# Reading a Binder's Interface, One Mutant at a Time

The target is a FlgD Ig-like domain-containing protein from Candidatus Coatesbacteria; the sequence here may be just one domain of it. The binder is a minibinder of 64 residues, built mostly from short helices.

Target sequence: MMRIAFVLLVVMTPLAWANSMPEITGHGFAYPTPWVCGDGELTFRLETIWELPSPIVFVVIDTAGDEVIRVEGGPAGAQSIYGYSFFFEAVWDGRNADGRLVAPGTYICYVEGVSDSAFRFIVTR

The site on the target mixes greasy and charged surface. Trp17, Met21, Pro22, Ile24, Ile49 and Trp50 offer hydrophobic area, His27 and Phe29 add aromatic rings, and Glu47 and Asp116 supply negative charge. Tyr84 and Ser85 lie along another edge.

Starting binder sequence: SPPERVAKMAIKYLKKFDDEEVRAFGRDIERRVDSGELSDEEAIELMHEYFEENGLNPIKRAQQ

This is the structural model for those sequences.
Amino acid sequence: MMRIAFVLLVVMTPLAWANSMPEITGHGFAYPTPWVCGDGELTFRLETIWELPSPIVFVVIDTAGDEVIRVEGGPAGAQSIYGYSFFFEAVWDGRNADGRLVAPGTYICYVEGVSDSAFRFIVTR
Amino acid sequence: SPPERVAKMAIKYLKKFDDEEVRAFGRDIERRVDSGELSDEEAIELMHEYFEENGLNPIKRAQQ
Repeated sequence: MMRIAFVLLVVMTPLAWANSMPEITGHGFAYPTPWVCGDGELTFRLETIWELPSPIVFVVIDTAGDEVIRVEGGPAGAQSIYGYSFFFEAVWDGRNADGRLVAPGTYICYVEGVSDSAFRFIVTR
Repeated sequence: SPPERVAKMAIKYLKKFDDEEVRAFGRDIERRVDSGELSDEEAIELMHEYFEENGLNPIKRAQQ
């Protein structure tokens, strides 16, 4: 009985999982929020169980869905409580791809390739 | 807190699999965290072990 259970565990596991791998998840947010435009730096942060290869990309979009900027990020001093939590950050000065400060308003940021990482943040004057 | 946020996202990832056995594991971990049986940190460790044992670590899979 024990031998049959052992064999079944070894044989069935890898093949069953290979065809059902969803896009990884992570929790994204920004600080400070609301952020006063041009007053210091805004930090984007991703917290996940995965040690993602650097760089990761924070994508900022406006409420119309148009891309504002792509900001590369990396490890934020990976601190693991049990060796399984990974943190990533990027700093943004609030300038769009043309180098101009964005208008006050609500923006959306997400991490490329990481499901459920999207969050809203507020830029104020 | 970081452990709470990481645990929540890892549970959410498990629940996205097409395989019901994987989703059921995710729901079981969620239930045990919600009840206080597991801390967020304990849940993270259990889920990571599950990923490793079942070949579900996408980072390490790319290396193998």

In this starting design, the binder's first helix runs across much of the site. Its Lys12 and Lys16 both form salt bridges with the target's Asp116, while its Tyr13 hydrogen-bonds to the backbone of Pro22. The third helix and the C-terminal segment cover Tyr84 and Trp50.

Structures and outcomes alike are computed: each effect comes from a structure prediction model's own scoring of the interface, and no experiment has tested any of them. Each mutant below is built on the best design so far, which I call the baseline.

## V6P + F25Y + H48F

Should I expect V6P + F25Y + H48F to boost binding? In the starting design, the binder's Val6, on helix 1, packs against the target's Glu47, Thr48, Ile49 and Ser85. Its His48, on helix 3, packs on the target's Tyr84, and its Phe25 has no steady contact.

Yes, a boost is predicted, and this mutant becomes the baseline. Pro6 keeps only light contact with the target's Ile49, Tyr84 and Ser85, and Arg5 next door loses its salt bridge with Glu47. Phe48, however, now reaches Ile49 and Trp50 as well as Tyr84. A nonpolar aromatic ring probably suits that patch better than histidine, though the three mutations were never separated.

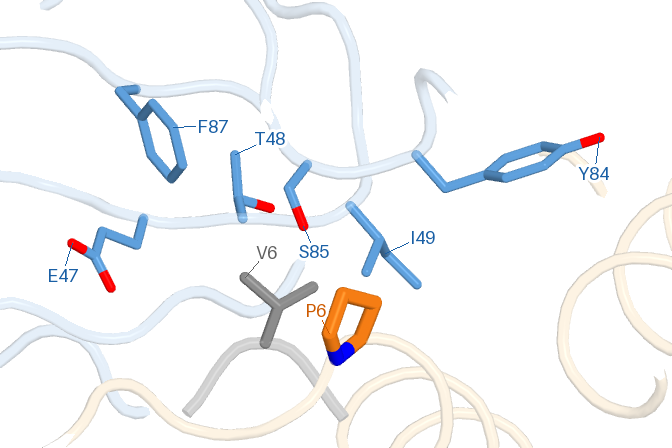
V6P near the target's Glu47, Thr48, Ile49, Tyr84, Ser85 and Phe87, with the old side chain in gray, the new one in orange and the target's residues in blue. In every panel, a dashed line is a polar contact in that particular model; the discussion ignores those that don't recur across predictions.

## E4M + A10Y + F17Y

Is binding gained or reduced with E4M + A10Y + F17Y? In the baseline, the binder's Glu4 brushes the target's His27 and its Ala10 brushes Ile49. Its Phe17 packs more firmly, on Met21 and Pro22.

Reduced, and by a lot, according to the prediction; the baseline stays. The model no longer settles on a reliable placement for the binder, so there are no new contacts to read. One plausible contributor is the bulk of tyrosine at position 10, where alanine sits close to the target.

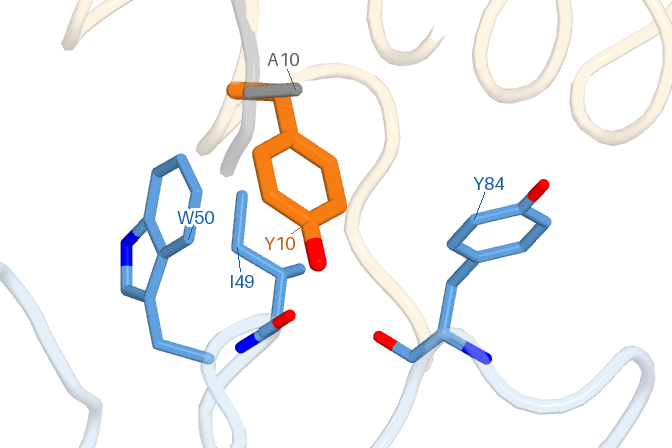
A10Y laid onto the baseline's pose, near the target's Ile49, Trp50 and Tyr84.

## K16W + I59F

Evaluate the effect of K16W + I59F on the affinity of the binder for the target. The binder's Lys16 packs on the target's Pro22 and Thr25 and forms a salt bridge with Asp116. Its Ile59, on helix 4, packs on Trp50.

Predicted affinity decreases sharply, and the baseline is kept. Again the model finds no dependable pose. Tryptophan carries no charge, so it cannot replace the salt bridge to Asp116, which probably matters here. The larger ring at position 59 may also contribute.

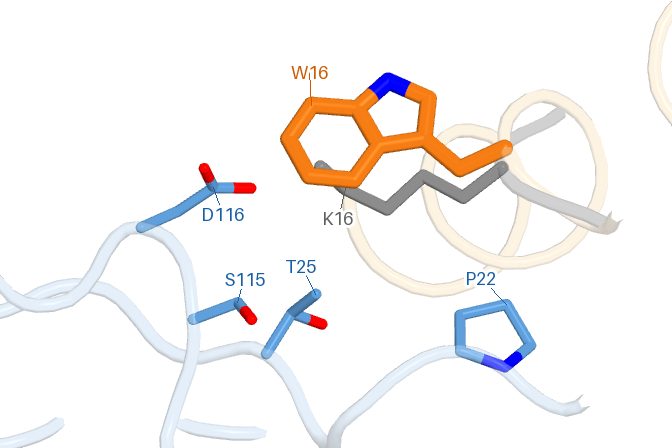
K16W laid onto the baseline's pose, near the target's Pro22, Thr25, Ser115 and Asp116.

## K12E + E41M

I wonder if you could help me understand the effect of K12E + E41M on how well the binder recognises the target. The binder's Lys12 forms a salt bridge with the target's Asp116, while its Glu41, on helix 3, touches nothing steadily.

Predicted recognition suffers badly, so the baseline stands. Met41 does gain packing on the target's Tyr82 and Tyr84, but Glu12 has no steady contact, the binder shifts, and Tyr13 loses its hydrogen bond to the backbone of Pro22. The likely reason is charge: glutamate at position 12 would repel Asp116 where lysine attracts it.

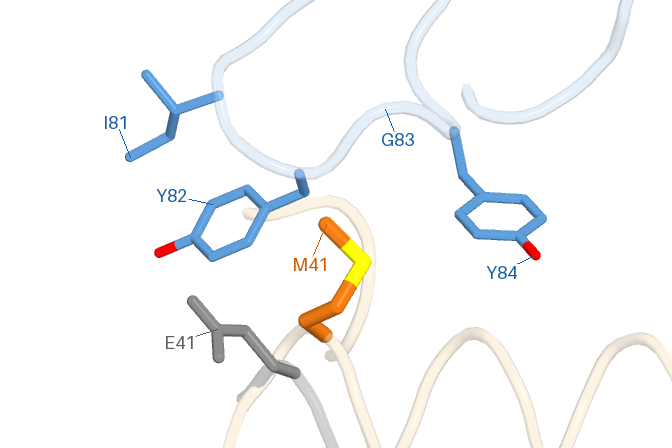
E41M near the target's Ile81, Tyr82, Gly83 and Tyr84.

## P3L + F17Y + L56F

Verdict on P3L + F17Y + L56F? In the baseline, the binder's Pro3 lightly touches the target's Glu47, Phe17 packs on Met21 and Pro22, and Leu56 packs on Trp17.

Detrimental, the model predicts, though less drastically than a collapse; the baseline does not change. Leu3 swings its packing to the target's Tyr82 and Tyr84, and Tyr17 keeps both of its predecessor's partners. Phe56 gives up Trp17 for a faint touch on Met21, a loss that may contribute. Several other contacts are gained, so the tally alone doesn't explain the decline.

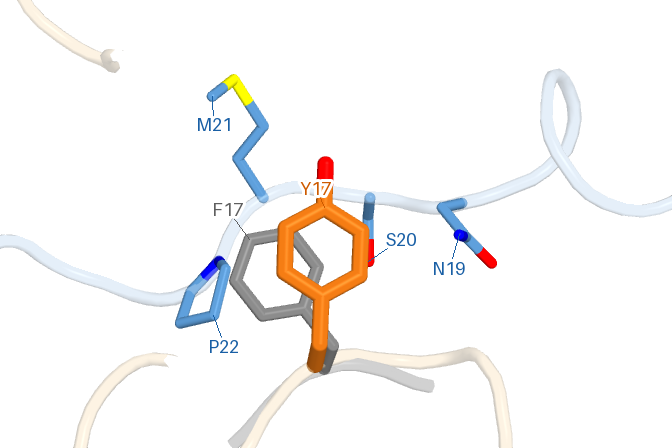
F17Y, with the old binder laid onto the new pose, near the target's Asn19, Ser20, Met21 and Pro22.

## M9L + F48V

Briefly: M9L + F48V and binding? The binder's Met9 packs on the target's Gly26, Thr48 and Ile49. Its Phe48 packs on Ile49, Trp50 and Tyr84.

The pair impairs it severely, by prediction, and the baseline remains. Val48 has no steady contact, Leu9 packs on the target's Tyr84 instead of its former partners, and Lys16 loses its salt bridge with Asp116. Valine is probably too small to fill the space of a phenylalanine, but M9L changed at the same time and could share the blame.

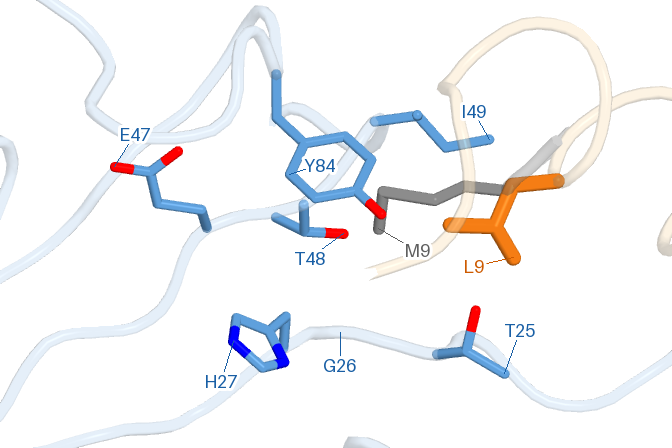
M9L near the target's Thr25, Gly26, His27, Glu47, Thr48, Ile49 and Tyr84.

## K16R + P58S

Should I expect K16R + P58S to boost binding? The binder's Lys16 is the residue that packs on the target's Pro22 and Thr25 and pairs with Asp116. Its Pro58 packs on Met21, Ile24 and Trp50.

No, expect a steep predicted decline, with the baseline unchanged. The model loses confidence in the pose. Arginine keeps the positive charge, so charge alone can't account for the result. Serine is smaller and more polar than proline, which probably suits the greasy surface around Trp50 less well.

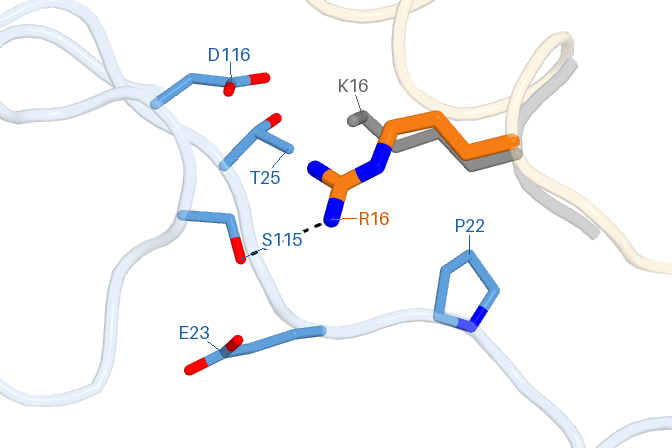
K16R near the target's Pro22, Glu23, Thr25, Ser115 and Asp116.

## F17Y + I44V + F48L

Is binding gained or reduced with F17Y + I44V + F48L? In the baseline, the binder's Phe17 packs on the target's Met21 and Pro22, Ile44 on Tyr84, and Phe48 on Ile49, Trp50 and Tyr84.

Reduced, and heavily, in the model's estimate; the baseline holds. Tyr17 keeps its packing, but Val44 loses steady contact and Leu48 only grazes Ile49. The binder shifts, and Tyr13 loses its hydrogen bond to Pro22's backbone. Smaller side chains at 44 and 48 probably leave this side of the interface underfilled.

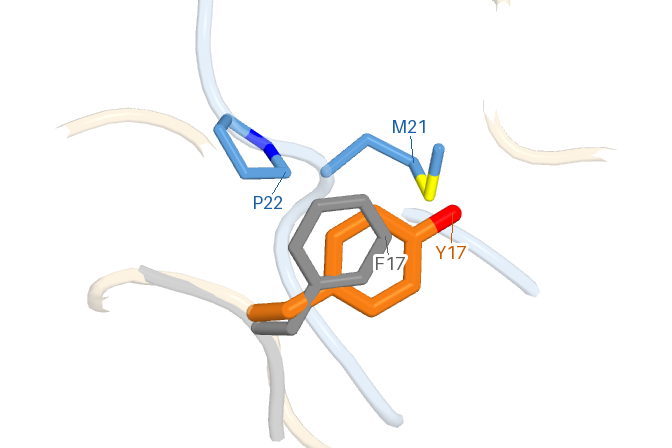
F17Y, with the old binder laid onto the new pose, near the target's Met21 and Pro22.

## E4L + P6M

Evaluate the effect of E4L + P6M on the affinity of the binder for the target. The binder's Glu4 lightly touches the target's His27, and its Pro6 makes light contact with Ile49, Tyr84 and Ser85.

Predicted affinity decreases, plainly rather than dramatically, and the baseline stays. Met6 packs on the target's Ile49 and Ser85, and Arg5 even regains a salt bridge with Glu47. Leu4, meanwhile, touches nothing steadily. On contacts alone this mutant looks richer, so they don't explain its lower ranking.

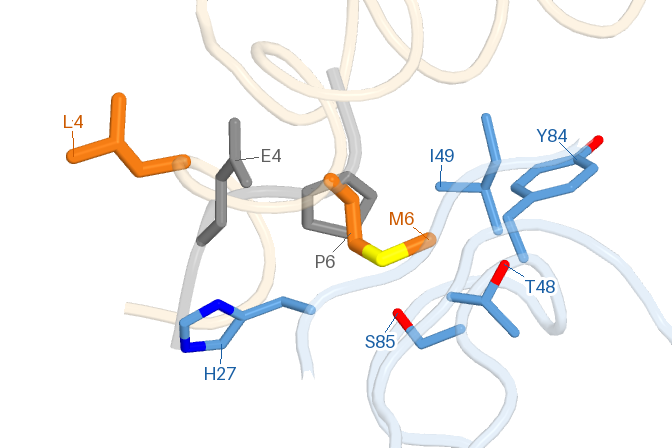
P6M and E4L near the target's His27, Thr48, Ile49, Tyr84 and Ser85.

## P6V + G55D

I wonder if you could help me understand the effect of P6V + G55D on how well the binder recognises the target. The first mutation restores the starting design's valine in place of Pro6, which lightly touches the target's Ile49, Tyr84 and Ser85. The second replaces Gly55, a loop residue that grazes Met21.

Predicted recognition suffers to a clear but moderate degree, and the baseline is retained. Val6 makes light contacts, now including Glu47, and Arg5 recovers its salt bridge there. Asp55 loses the touch on Met21; a charged side chain probably gains little beside that greasy residue.

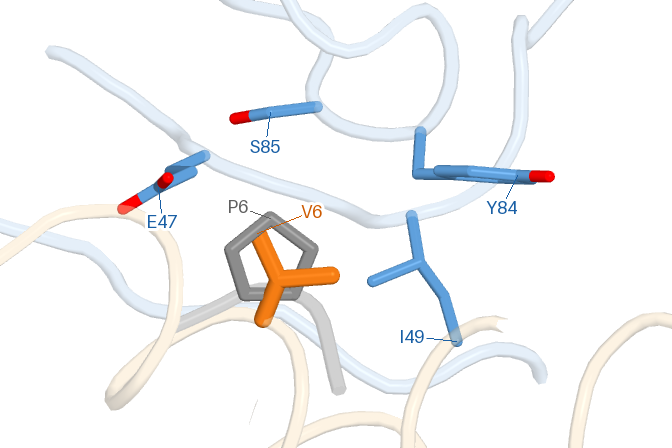
P6V near the target's Glu47, Ile49, Tyr84 and Ser85.

## A10L + K12R + R61K

Verdict on A10L + K12R + R61K? The binder's Ala10 grazes the target's Ile49, Lys12 holds its salt bridge with Asp116, and Arg61 has no steady contact in the baseline.

Strongly detrimental, by prediction, so the baseline carries on. No trustworthy pose emerges. Two of the mutations preserve positive charge, which makes the added bulk of Leu10 a reasonable suspect, but nothing here isolates it.

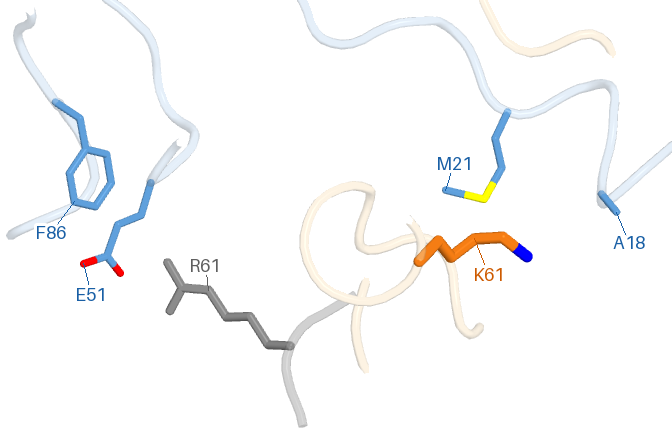
R61K laid onto the baseline's pose, near the target's Ala18, Met21, Glu51 and Phe86.

## Y13I + D18L

Briefly: Y13I + D18L and binding? The binder's Tyr13 packs on the target's Pro22 and Trp50 and hydrogen-bonds to Pro22's backbone. Its Asp18 packs on Ser20.

The mutant is predicted to impair it greatly, and the baseline stays put. The model can't place the binder reliably. Isoleucine is hydrophobic but has no hydroxyl, so it cannot make tyrosine's side-chain hydrogen bond, a likely part of the loss.

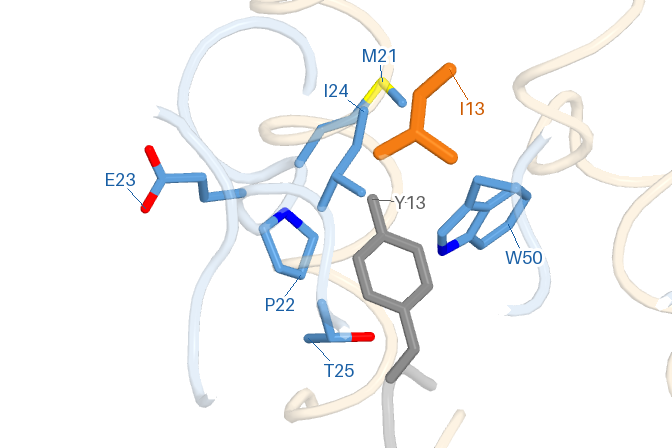
Y13I laid onto the baseline's pose, near the target's Met21, Pro22, Glu23, Ile24, Thr25 and Trp50.

## E41M + P58M + R61F

Should I expect E41M + P58M + R61F to boost binding? The binder's Pro58 packs on the target's Met21, Ile24 and Trp50, while Glu41 and Arg61 lack steady contacts.

No, expect a large decline, the model says, and no change of baseline. The pose is again unreliable. Methionine is hydrophobic, so lost greasiness can't be the explanation at position 58; its different shape may fit less well, but the three mutations can't be told apart.

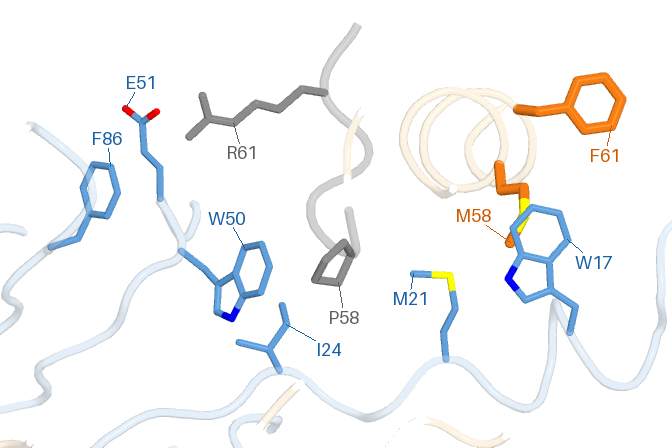
P58M and R61F laid onto the baseline's pose, near the target's Trp17, Met21, Ile24, Trp50, Glu51 and Phe86.

## P3H + I59V

Is binding gained or reduced with P3H + I59V? The binder's Pro3 only skims the target's Glu47, and its Ile59 packs on Trp50.

Gained, according to the prediction, and this mutant becomes the new baseline. His3 packs on the target's Phe29 and Glu47 and hydrogen-bonds to Glu47, while Val59 keeps the packing on Trp50. A polar aromatic side chain probably suits a spot that pairs a ring with an acid, though I59V may also have helped.

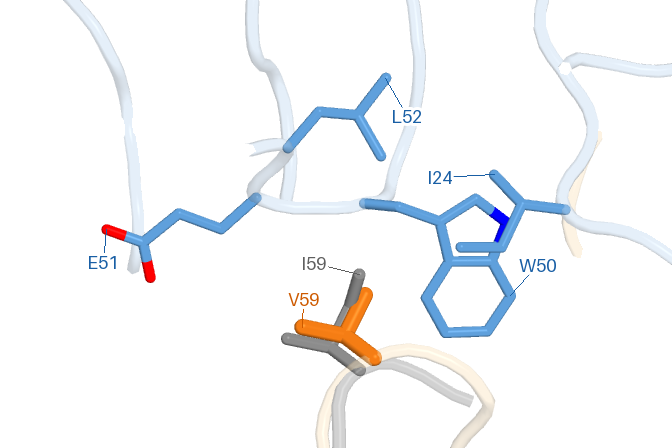
I59V near the target's Ile24, Trp50, Glu51 and Leu52.

## P6W + K16R + D18F

Evaluate the effect of P6W + K16R + D18F on the affinity of the binder for the target. In the new baseline, the binder's Pro6 lightly touches the target's Ile49, Gly83, Tyr84 and Ser85. Lys16 packs on Pro22 and Thr25 and pairs with Asp116, and Asp18 brushes Ser20.

Predicted affinity decreases markedly, leaving the baseline in place. No dependable pose survives. Tryptophan is far larger than proline and may simply not fit at position 6, but the other two mutations could be just as responsible.

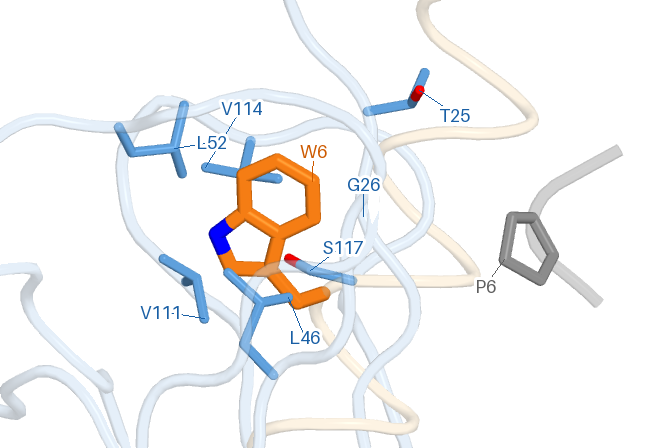
P6W laid onto the baseline's pose, near the target's Thr25, Gly26, Leu46, Leu52, Val111, Val114 and Ser117.

## M47S + G55N

I wonder if you could help me understand the effect of M47S + G55N on how well the binder recognises the target. The binder's Met47, on helix 3, has no steady contact with the target, and its loop residue Gly55 only brushes Met21.

Recognition is predicted to improve, and the baseline moves to this mutant. Yet Ser47 still has no steady contact and Asn55 still only brushes Met21. The contacts don't explain the gain.

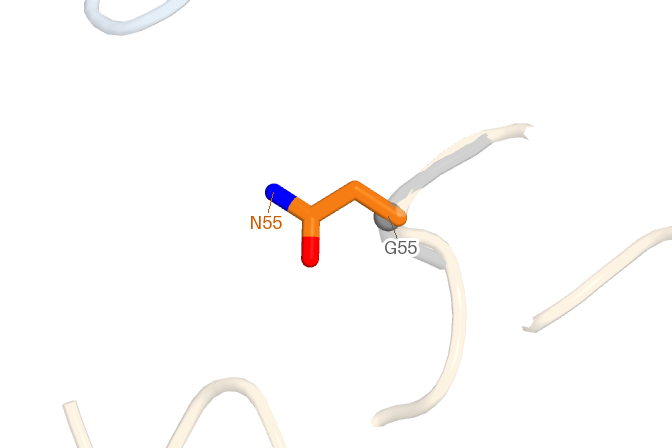
G55N, with no target residue close enough to be drawn.

## A10V + F48E + N57G

Verdict on A10V + F48E + N57G? The binder's Ala10 grazes the target's Ile49, Phe48 packs on Ile49, Trp50 and Tyr84, and Asn57 packs on Trp50.

Detrimental by a wide margin, the model predicts, and the baseline is not replaced. Val10 does pack on Ile49, but Glu48 has no steady contact and Gly57 barely reaches Met21. The binder shifts, and Val59 loses Trp50. A charged side chain in place of Phe48 is probably a poor match for this largely nonpolar patch.

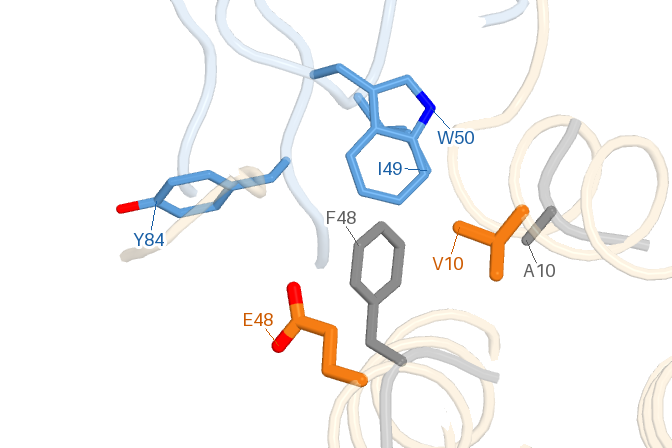
F48E and A10V near the target's Ile49, Trp50 and Tyr84.

## The best design

The best design overall is the M47S + G55N mutant, which also carries V6P, F25Y, H48F, P3H and I59V. It is predicted to be far better than the start, with a confidently modelled interface.

Final binder sequence: SPHERPAKMAIKYLKKFDDEEVRAYGRDIERRVDSGELSDEEAIELSFEYFEENNLNPVKRAQQ

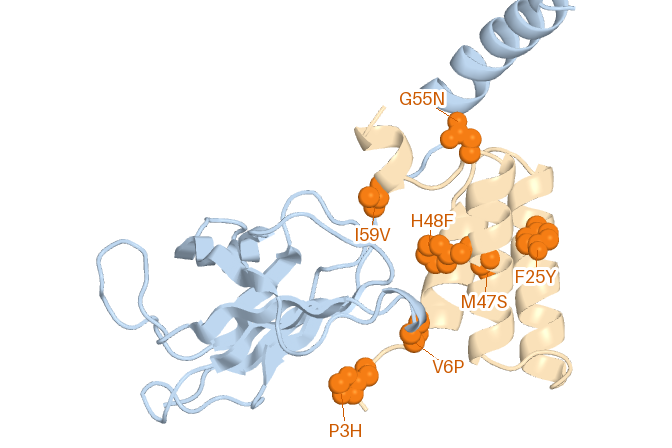
The whole final complex, with the target in pale blue, the binder in pale orange and the side chains that differ from the start as orange spheres.

## What this target wants from a binder

The predictions favor an aromatic, nonpolar side chain at binder position 48, against the target's Ile49, Trp50 and Tyr84. Phenylalanine arrived in an improved mutant, while valine, leucine and glutamate all appeared in much weaker ones. Every mutant combined mutations, so this is a consistent pattern, not proof.

Near the target's Asp116, they favor lysine at positions 12 and 16. Losing or reversing the charge coincided with large declines, but so did swapping in arginine, so positive charge alone may not be enough. Tyr13 is worth keeping for its hydrogen bond to Pro22's backbone and its packing on Trp50.

Around Trp50 and Met21, proline at 58 looks preferable to serine or methionine, and valine at 59 keeps its packing. Phe17 is a sensible choice beside Met21 and Pro22: tyrosine made the same contacts, but only ever in weaker mutants. At position 3, histidine can engage Phe29 and Glu47, whereas leucine turned toward Tyr82 and Tyr84 in a weaker design.

What to avoid, on this evidence, is bulk at position 10, where tyrosine, leucine and valine all accompanied steep declines, and replacements for Pro6, where methionine, valine and tryptophan all did worse. Extra contacts are no guarantee either: some weaker mutants gained them, and one improvement came with no visible change at its mutated positions.